Designing an antibody against a DUF2007 domain-containing protein

The starting design is an antibody Fv that sits against a helix and the following loop of a DUF2007 domain-containing protein from Bacillota.

Target sequence: MWTVVYIAPNRNVAESLKTVLASEGLLVMLRPIGVPHLGEFGAVEILVPESEVEEAMEILNSSVR

Starting design: VH: EVQLVQSGAEVKKPGSSVKVSCKASGGTFSNFFISWVRQAPGQGLEWMGAIIVIYGTTNYAQKFQGRVTITADESTSTAYMELSSLRSEDTAVYYCARLVHTPDERGYWGQGTLVTVSS VL: NFMLTQPHSVSESPGKTVTISCTRSSGSIRLRAVQWYQQRPGSAPTTVIYEYTKRPSGVPDRFSGSIDSSSNSASLTISGLKTEDEADYYCQSVDGSTKARVFGGGTKLTVL

Predicted starting complex, target first:
């Protein structure tokens, strides 16, 4: 079961945070919200497996400025 | 397509330092996670450390802590690994590699840089 | 800390199937993603499997990855073996506590 751990304001931020989580060896999925055909304009959800949620949130909190 | 191109082979004396470069083309360099991995002759792969380019966050293997420095220059899309206090057992091929894989950004390895440490 | 243990060598005939194991010594194999790299003699490694089971673009579907929680291992399976598959194969994962990349010792595949 995939769980949203962060909602990035755009694709660039989402990709940077995905790199952080994936560098820890976590499985990561990005899911755009809203208008899918407009590319990077909408917010992007960052999802991890349910078993990884607490660790993912801890990593993101220590990495996000 | 991402490519990682490394600097050429080097011959070094014990006690000196070496700095190997890894130039990326393609992709978005700021989002790269670049690892440095070495391979002594006839041996397996040994991870040395890595950098998350956009944040400048580095992690080093305990074995190399204090001797290795990994940096990145976004203006030239180039990562660097510097290994100091060289010994003969540091003779190896040194690879840079993008070891984070996603559908949009695939993992790639540089061609390798032979560093020979001899007196 | 943990180790990833691979057989030192495996061999099989062209057209057959080989499976290379990668056993994690402590902690679950499911804790951190496993990748597989192929290294032909004289060449840099290339990725053949990432995130346990996924193939990068350009890797033939005869390469597949799997995991087995009961043996705490990941496996690389190569079906329809070809002579060009003769190479060294490494599994790799991440130590979550140190952030170190951990490689298996490597497996030499010989295609007879």
């Amino acid at each position: 079961m995939w769980t949203v751990v962060y909602i990035a304001p755009n694709r660039n931020v989402a990709e940077s945070l995905k790199t952080v989580l994936a560098s820890e060896g976590l499985l990561v999925m990005l899911r755009p919200i809203g208008v899918p055909h407009l590319g990077e304009f909408g917010a992007v959800e960052i999802l991890v497996p349910e078993s990884e949620v607490e660790e993912a949130m801890e990593i993101l909190n220590s990495s996000v400025r | 397509e991402v490519q990682l191109v490394q600097s050429g082979a080097e011959v070094k004396k014990p006690g000196s330092s070496v700095k190997v470069s890894c130039k990326a083309s393609g992709g978005t360099f700021s989002n790269f996670f670049i690892s440095w991995v070495r391979q002594a002759p006839g041996q397996g792969l040994e991870w040395m450390g890595a950098i998350i380019v956009i944040y400048g966050t580095t992690n080093y293997a305990q074995k190399f802590q204090g001797r290795v420095t990994i940096t990145a220059d976004e203006s030239t899309s180039t990562a660097y690994m510097e290994l100091s206090s060289l010994r003969s057992e540091d003779t190896a091929v040194y690879y840079c590699a993008r070891l984070v894989h996603t559908p949009d950004e695939r993992g790639y390895w540089g061609q390798g840089t032979l560093v020979t440490v001899s007196s | 800390n943990f180790m990833l243990t691979q057989p030192h060598s495996v061999s099989e005939s062209p057209g057959k199937t080989v499976t290379i194991s990668c056993t994690r010594s402590s902690g679950s194999i499911r804790l951190r993603a496993v990748q597989w790299y192929q290294q032909r003699p004289g060449s840099a490694p290339t990725t053949v499997i990432y995130e346990y089971t996924k193939r990068p673009s350009g890797v033939p579907d005869r390469f597949s990855g799997s995991i087995d929680s009961s043996s705490n291992s990941a496996s690389l399976t190569i079906s329809g073996l070809k002579t060009e598959d003769e190479a060294d194969y490494y599994c790799q994962s991440v130590d979550g506590s140190t952030k170190a990349r951990v490689f298996g010792g490597g497996t030499k595949l010989t295609v007879l």

All structures and binding effects described here are computed predictions, not measurements. Residues are numbered sequentially along each chain, not by an antibody scheme.

The heavy chain lies along the target helix, meeting Ser16, Thr19, Val20, Ala22 and Ser23 mostly with nonpolar side chains. The light chain covers the helix end and loop, from target Ser23 to Leu27, and forms salt bridges with target Glu24 and Glu55. Each candidate is made from the best design so far and compared with it.

Q: Heavy-chain Tyr55 rests on target Val20, and light-chain Val94 on target Glu24 and Gly25. What happens with heavy-chain Y55L/light-chain V94A?

A: The candidate scores far below the starting design. No reliable binding arrangement emerges, so its contacts cannot be read. Both mutations shrink a contacting side chain, and either could be responsible.

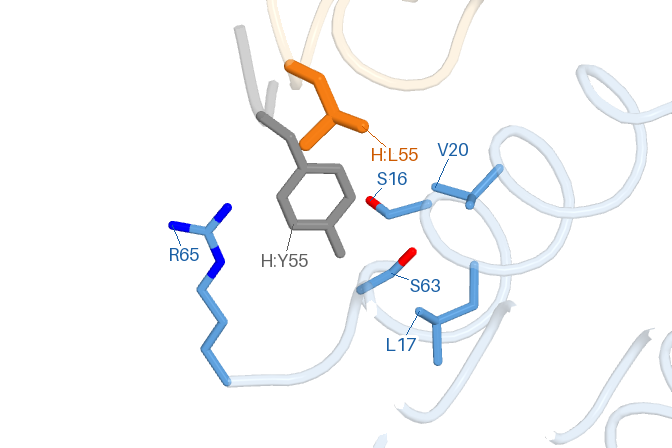
Heavy-chain Y55L near target Ser16, Leu17 and Val20, with the old side chain gray, the new one orange and target residues blue. These views use one predicted model apiece and draw its polar contacts as dashes; the discussion ignores those that don't recur across predictions.

Q: What does heavy-chain Y55L do alone, replacing the ring that meets target Val20?

A: It is predicted to diminish binding sharply, again leaving the antibody's placement uncertain. Leucine is hydrophobic too, so the site probably depends on tyrosine's reach, flat ring or hydroxyl.

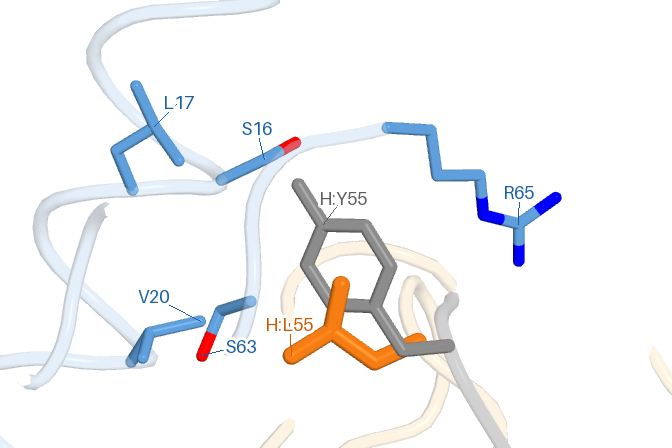
Heavy-chain Y55L, overlaid on the earlier design's pose, near target Leu17, Val20 and Ser63.

Q: Light-chain Arg32 hydrogen-bonds to the target's Glu24 backbone, lies against its Gly25 and Leu26, and pairs with its Glu55. Light-chain Ala33 shares a backbone hydrogen bond with target Gly25. How does R32Y/A33G fare?

A: It is far less likely to bind, by the model, and cannot be placed with confidence. Tyrosine lacks the charge for a salt bridge and glycine may loosen the loop, but their effects are not separated.

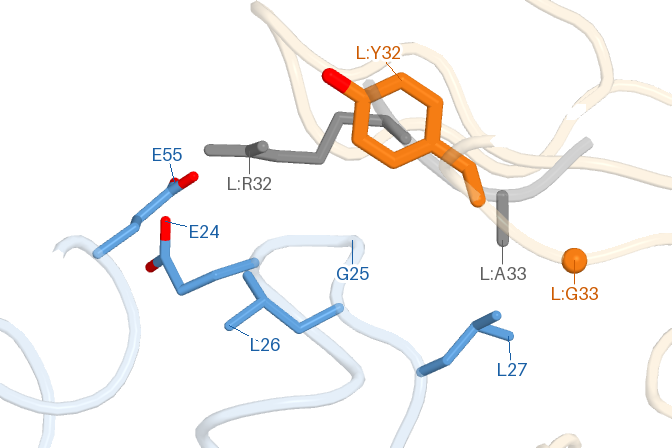
Light-chain R32Y/A33G beside target Glu24, Gly25, Leu26 and Glu55.

Q: Heavy-chain Ile52 contacts target Val20, while light-chain Arg101 leans on target Ser23 and hydrogen-bonds to its backbone. What follows from heavy-chain I52S/light-chain R101H?

A: This pair scores above the starting design, and both mutations are carried forward. Light-chain His101 keeps the hydrogen bond, light-chain Ala33 now fits against target Gly25, and heavy-chain Ser52 only grazes target Val20. The shorter histidine may let the light chain settle closer, though neither mutation can be credited alone.

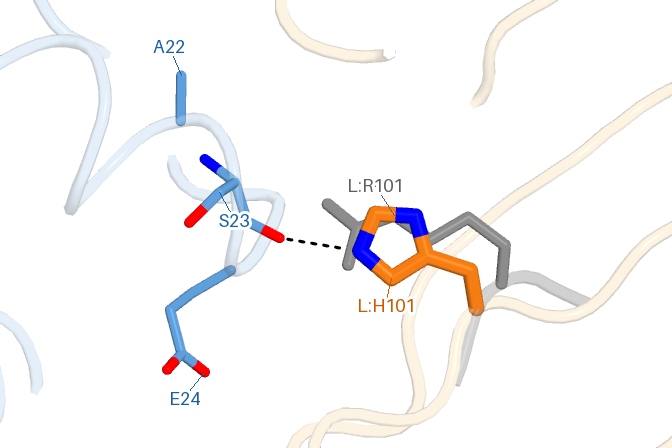
Light-chain R101H beside target Ala22, Ser23 and Glu24.

Q: Heavy-chain Phe33 covers target Ser23, and heavy-chain Tyr55 now meets target Val20 and Ser63. What is the effect of F33A/Y55F?

A: Predicted binding diminishes steeply, and no dependable pose is found. Losing the first residue's ring, the second's hydroxyl, or both could explain this.

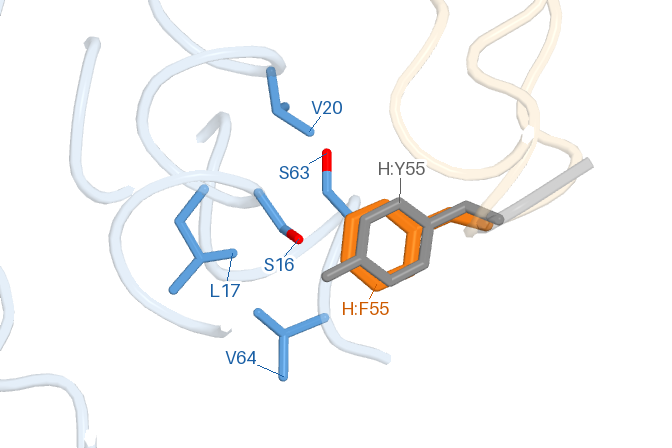
Heavy-chain Y55F near target Val20, Ser63 and Val64.

Q: In the best design so far, heavy-chain Ile54 only brushes target Ser16. What does I54W do?

A: It is predicted to boost binding and is kept. The tryptophan rests against target Ser16, suggesting that its broad ring spans a gap that isoleucine leaves open.

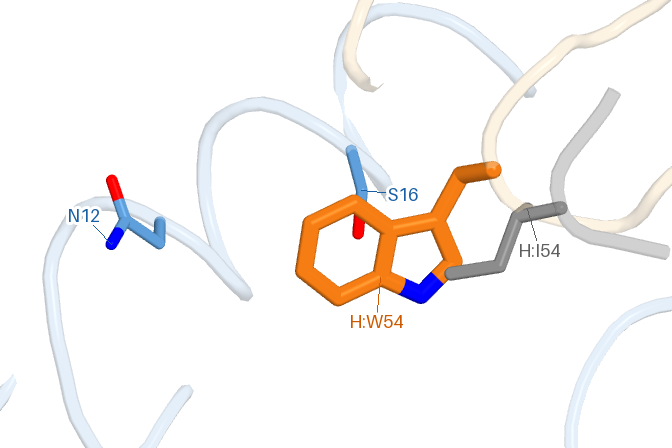
Heavy-chain I54W beside target Asn12 and Ser16.

Q: Heavy-chain F33A/W54I replaces the rings on target Ser23 and Ser16, respectively. How does it compare?

A: It scores far below the best design so far. The alanine hardly reaches target Thr19 and Ser23, and the isoleucine skims target Ser16. New salt bridges join light-chain Arg32 to target Glu52 and light-chain Lys99 to target Glu55, but apparently cannot make up for the lost packing.

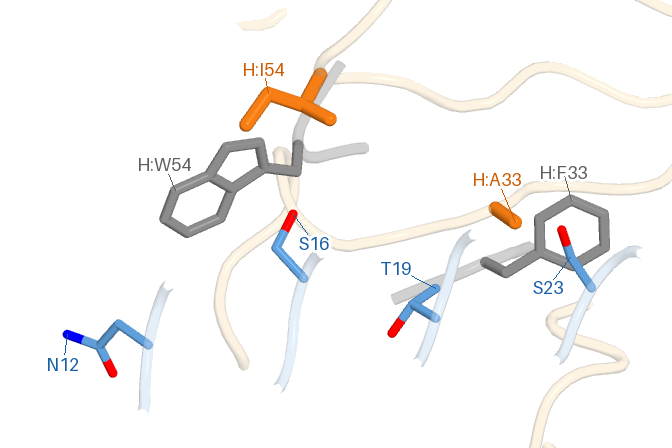
Heavy-chain F33A/W54I with target Asn12, Ser16, Thr19 and Ser23.

Q: Light-chain Leu31 makes glancing contact with target Gly25 and Leu26. What comes of L31S?

A: Predicted binding is about the same, and leucine stays. Serine retains only a faint contact with target Leu26, so this position seems peripheral.

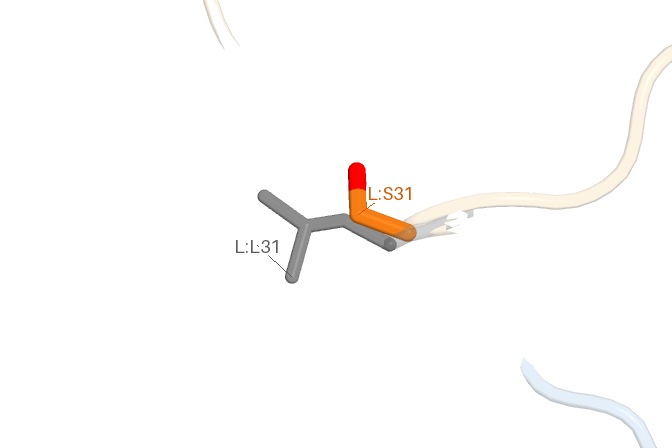
Light-chain L31S, with no target residue close enough to be drawn.

Q: Heavy-chain Asn31 lies against target Glu15 and hydrogen-bonds through its backbone to target Thr19, while heavy-chain Phe33 covers target Ser23. What about N31W/F33A?

A: By the model, this candidate is much less likely to bind. The tryptophan makes only faint contacts with target Ser16, Val20 and Ser63, the backbone hydrogen bond is gone, and the alanine scarcely meets target Ser23. The antibody appears to shift, perhaps because the phenylalanine no longer steadies it.

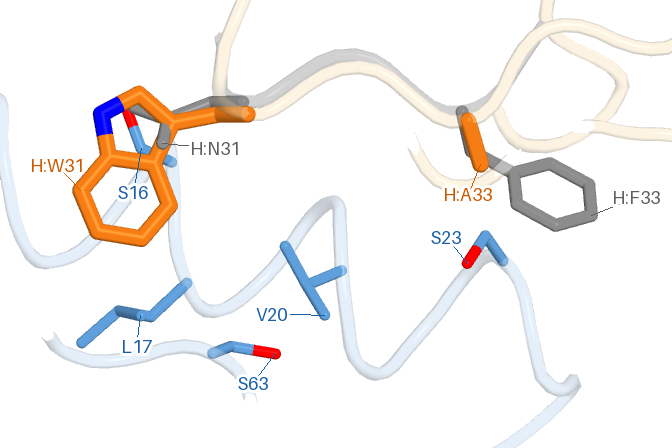
Heavy-chain N31W/F33A, with the old binder overlaid on the new pose, near target Ser16, Val20, Ser23 and Ser63.

Q: Light-chain Glu51 sits against target Leu27. What does E51A change?

A: The candidate scores about level with the best design so far and is not adopted. Alanine gives up most of that contact, which suggests that a charged side chain beside this nonpolar residue contributes little overall.

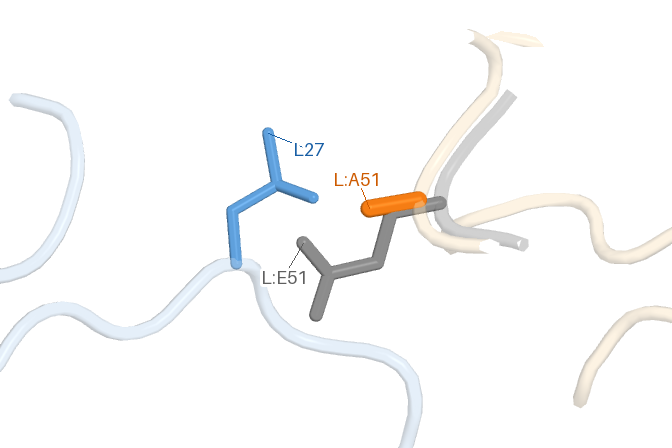
Light-chain E51A beside target Leu27.

Q: How does heavy-chain F33A fare alone, taking the ring off target Ser23?

A: It is predicted to diminish binding greatly. Alanine only grazes target Thr19 and Ser23, although heavy-chain Tyr55 gains contact with target Leu17 and light-chain Arg32 pairs with target Glu52. The ring's cover over the helix seems hard to spare, and its loss could account for the earlier candidates containing F33A.

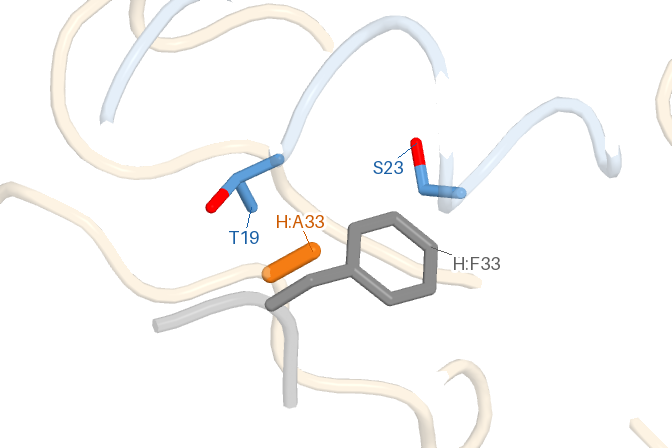
Heavy-chain F33A beside target Thr19 and Ser23.

Q: Heavy-chain Asn31 meets target Glu15 and Thr19, and heavy-chain Val100 nestles among target Thr19, Ala22 and Ser23. What happens with N31R/V100W?

A: The pair scores below the best design so far. Arginine keeps the asparagine's contacts and adds packing and a hydrogen bond at target Asn12, while tryptophan lies against target Ala22 alone. The large ring may fit the valine's site poorly, though the arginine's own effect is unknown.

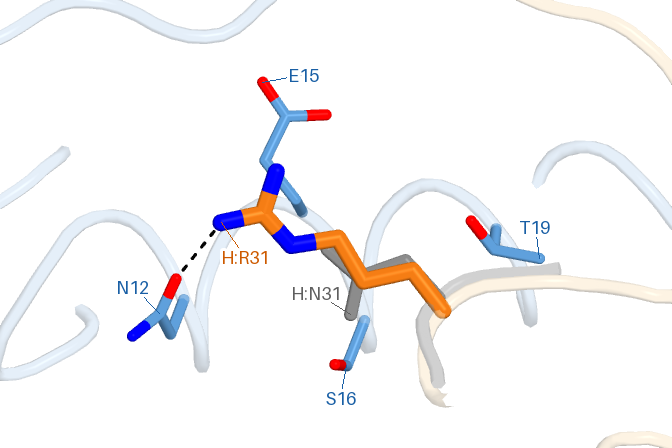
Heavy-chain N31R near target Asn12, Glu15 and Thr19.

Q: What does heavy-chain V100T do at the same site among target Thr19, Ala22 and Ser23?

A: It makes the antibody less likely to bind, by the model. Of those contacts, threonine keeps only target Thr19. It resembles valine in shape but swaps a methyl for a hydroxyl, so the site probably prefers a nonpolar surface.

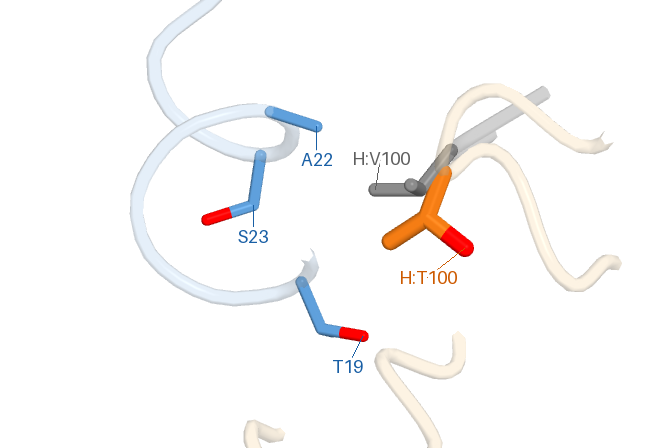
Heavy-chain V100T beside target Thr19, Ala22 and Ser23.

Q: Light-chain Ala33 touches target Gly25 and shares a backbone hydrogen bond with it. How does A33I compare?

A: Predicted binding is essentially unchanged, so alanine remains. Isoleucine keeps both interactions and also reaches target Leu26 and Leu27, while light-chain Arg32 gains a salt bridge to target Glu52. The contacts do not explain why these additions bring no benefit.

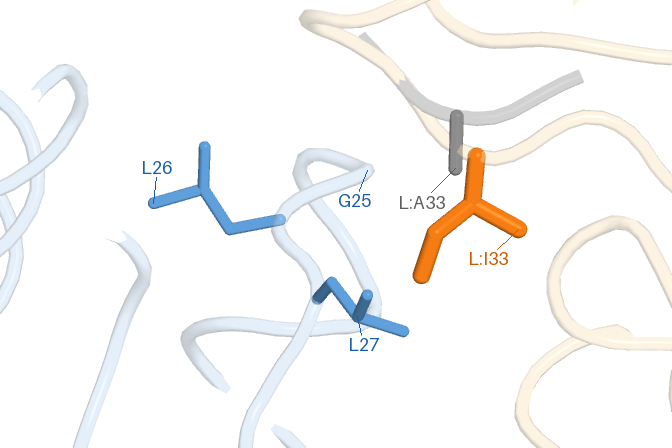
Light-chain A33I beside target Gly25, Leu26 and Leu27.

Q: Heavy-chain Asn31 contacts target Glu15 and Thr19, and light-chain Arg32 engages target Glu24, Gly25, Leu26 and Glu55. What follows from heavy-chain N31Q/light-chain R32T?

A: The candidate scores far below the best design so far, with no trustworthy placement. Threonine has neither arginine's reach nor its charge. The similar result for light-chain R32Y/A33G points toward the arginine, although neither candidate isolates it.

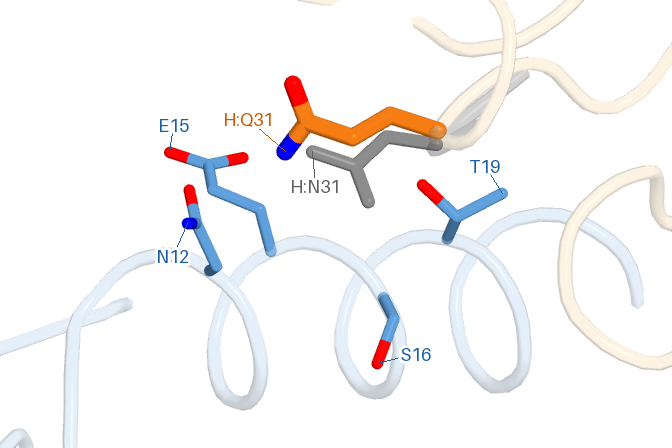
Heavy-chain N31Q, overlaid on the earlier design's pose, near target Asn12, Glu15 and Thr19.

Q: Heavy-chain Asn31 meets target Glu15 and Thr19, while heavy-chain Ser52 just brushes target Val20. What does N31W/S52I do?

A: The pair is predicted to boost binding, and both mutations are kept. Tryptophan spreads over target Arg11, Asn12 and Glu15, hydrogen-bonds to that asparagine and preserves the backbone bond to target Thr19. The restored isoleucine presses on target Val20, and heavy-chain Tyr55 gains contact with target Ser16. Either mutation may supply the gain. The tryptophan sits differently than in heavy-chain N31W/F33A, so its placement may depend on the phenylalanine.

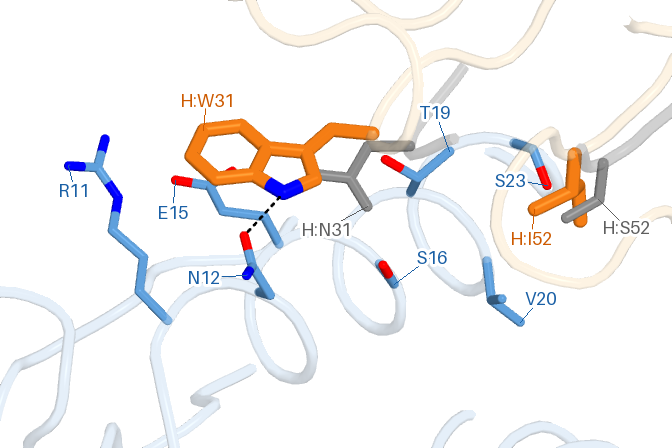
Heavy-chain N31W/S52I near target Arg11, Asn12, Glu15, Thr19 and Val20.

This last candidate is the best overall. It carries heavy-chain N31W/I54W and light-chain R101H, with heavy-chain position 52 back to isoleucine. It scores far above the starting design, and its predicted interface is moderately confident.

Final design: VH: EVQLVQSGAEVKKPGSSVKVSCKASGGTFSWFFISWVRQAPGQGLEWMGAIIVWYGTTNYAQKFQGRVTITADESTSTAYMELSSLRSEDTAVYYCARLVHTPDERGYWGQGTLVTVSS VL: NFMLTQPHSVSESPGKTVTISCTRSSGSIRLRAVQWYQQRPGSAPTTVIYEYTKRPSGVPDRFSGSIDSSSNSASLTISGLKTEDEADYYCQSVDGSTKAHVFGGGTKLTVL

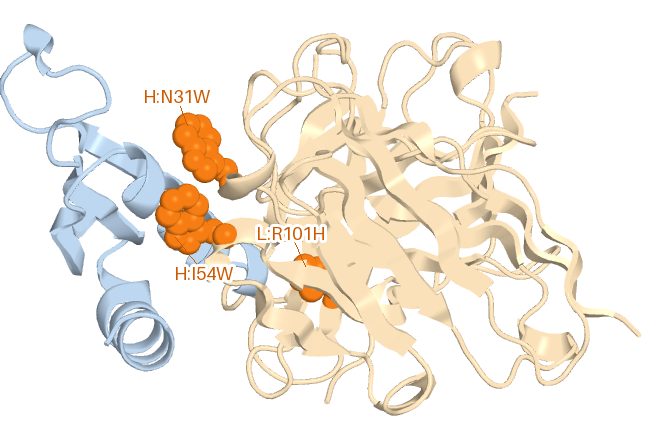
The whole final complex, with the target pale blue, the binder pale orange and side chains that differ from the start as orange spheres.

Along the target helix, the predictions favor broad aromatic side chains. Single mutations support heavy-chain Phe33 on target Ser23, heavy-chain Trp54 on target Ser16 and heavy-chain Tyr55 on target Val20. Heavy-chain Trp31, near target Asn12, and heavy-chain Ile52, on target Val20, are supported as a pair. Heavy-chain position 100 appears to suit a compact nonpolar residue such as valine.

Around the helix end and loop, the predictions favor keeping light-chain Arg32, whose long, positive side chain reaches both the target's Glu24 backbone and its Glu55. The best design also holds backbone groups of target Ser23 and Gly25 through light-chain His101 and Ala33, and retains an untested salt bridge from light-chain Lys99 to target Glu24. Light-chain L31S, A33I and E51A each make little predicted difference.

The changes to avoid, by the model, are trading the heavy-chain rings for smaller aliphatic side chains, making heavy-chain position 100 polar or perhaps bulky, and probably removing light-chain Arg32. Extra salt bridges elsewhere are not predicted to repay lost packing on the helix.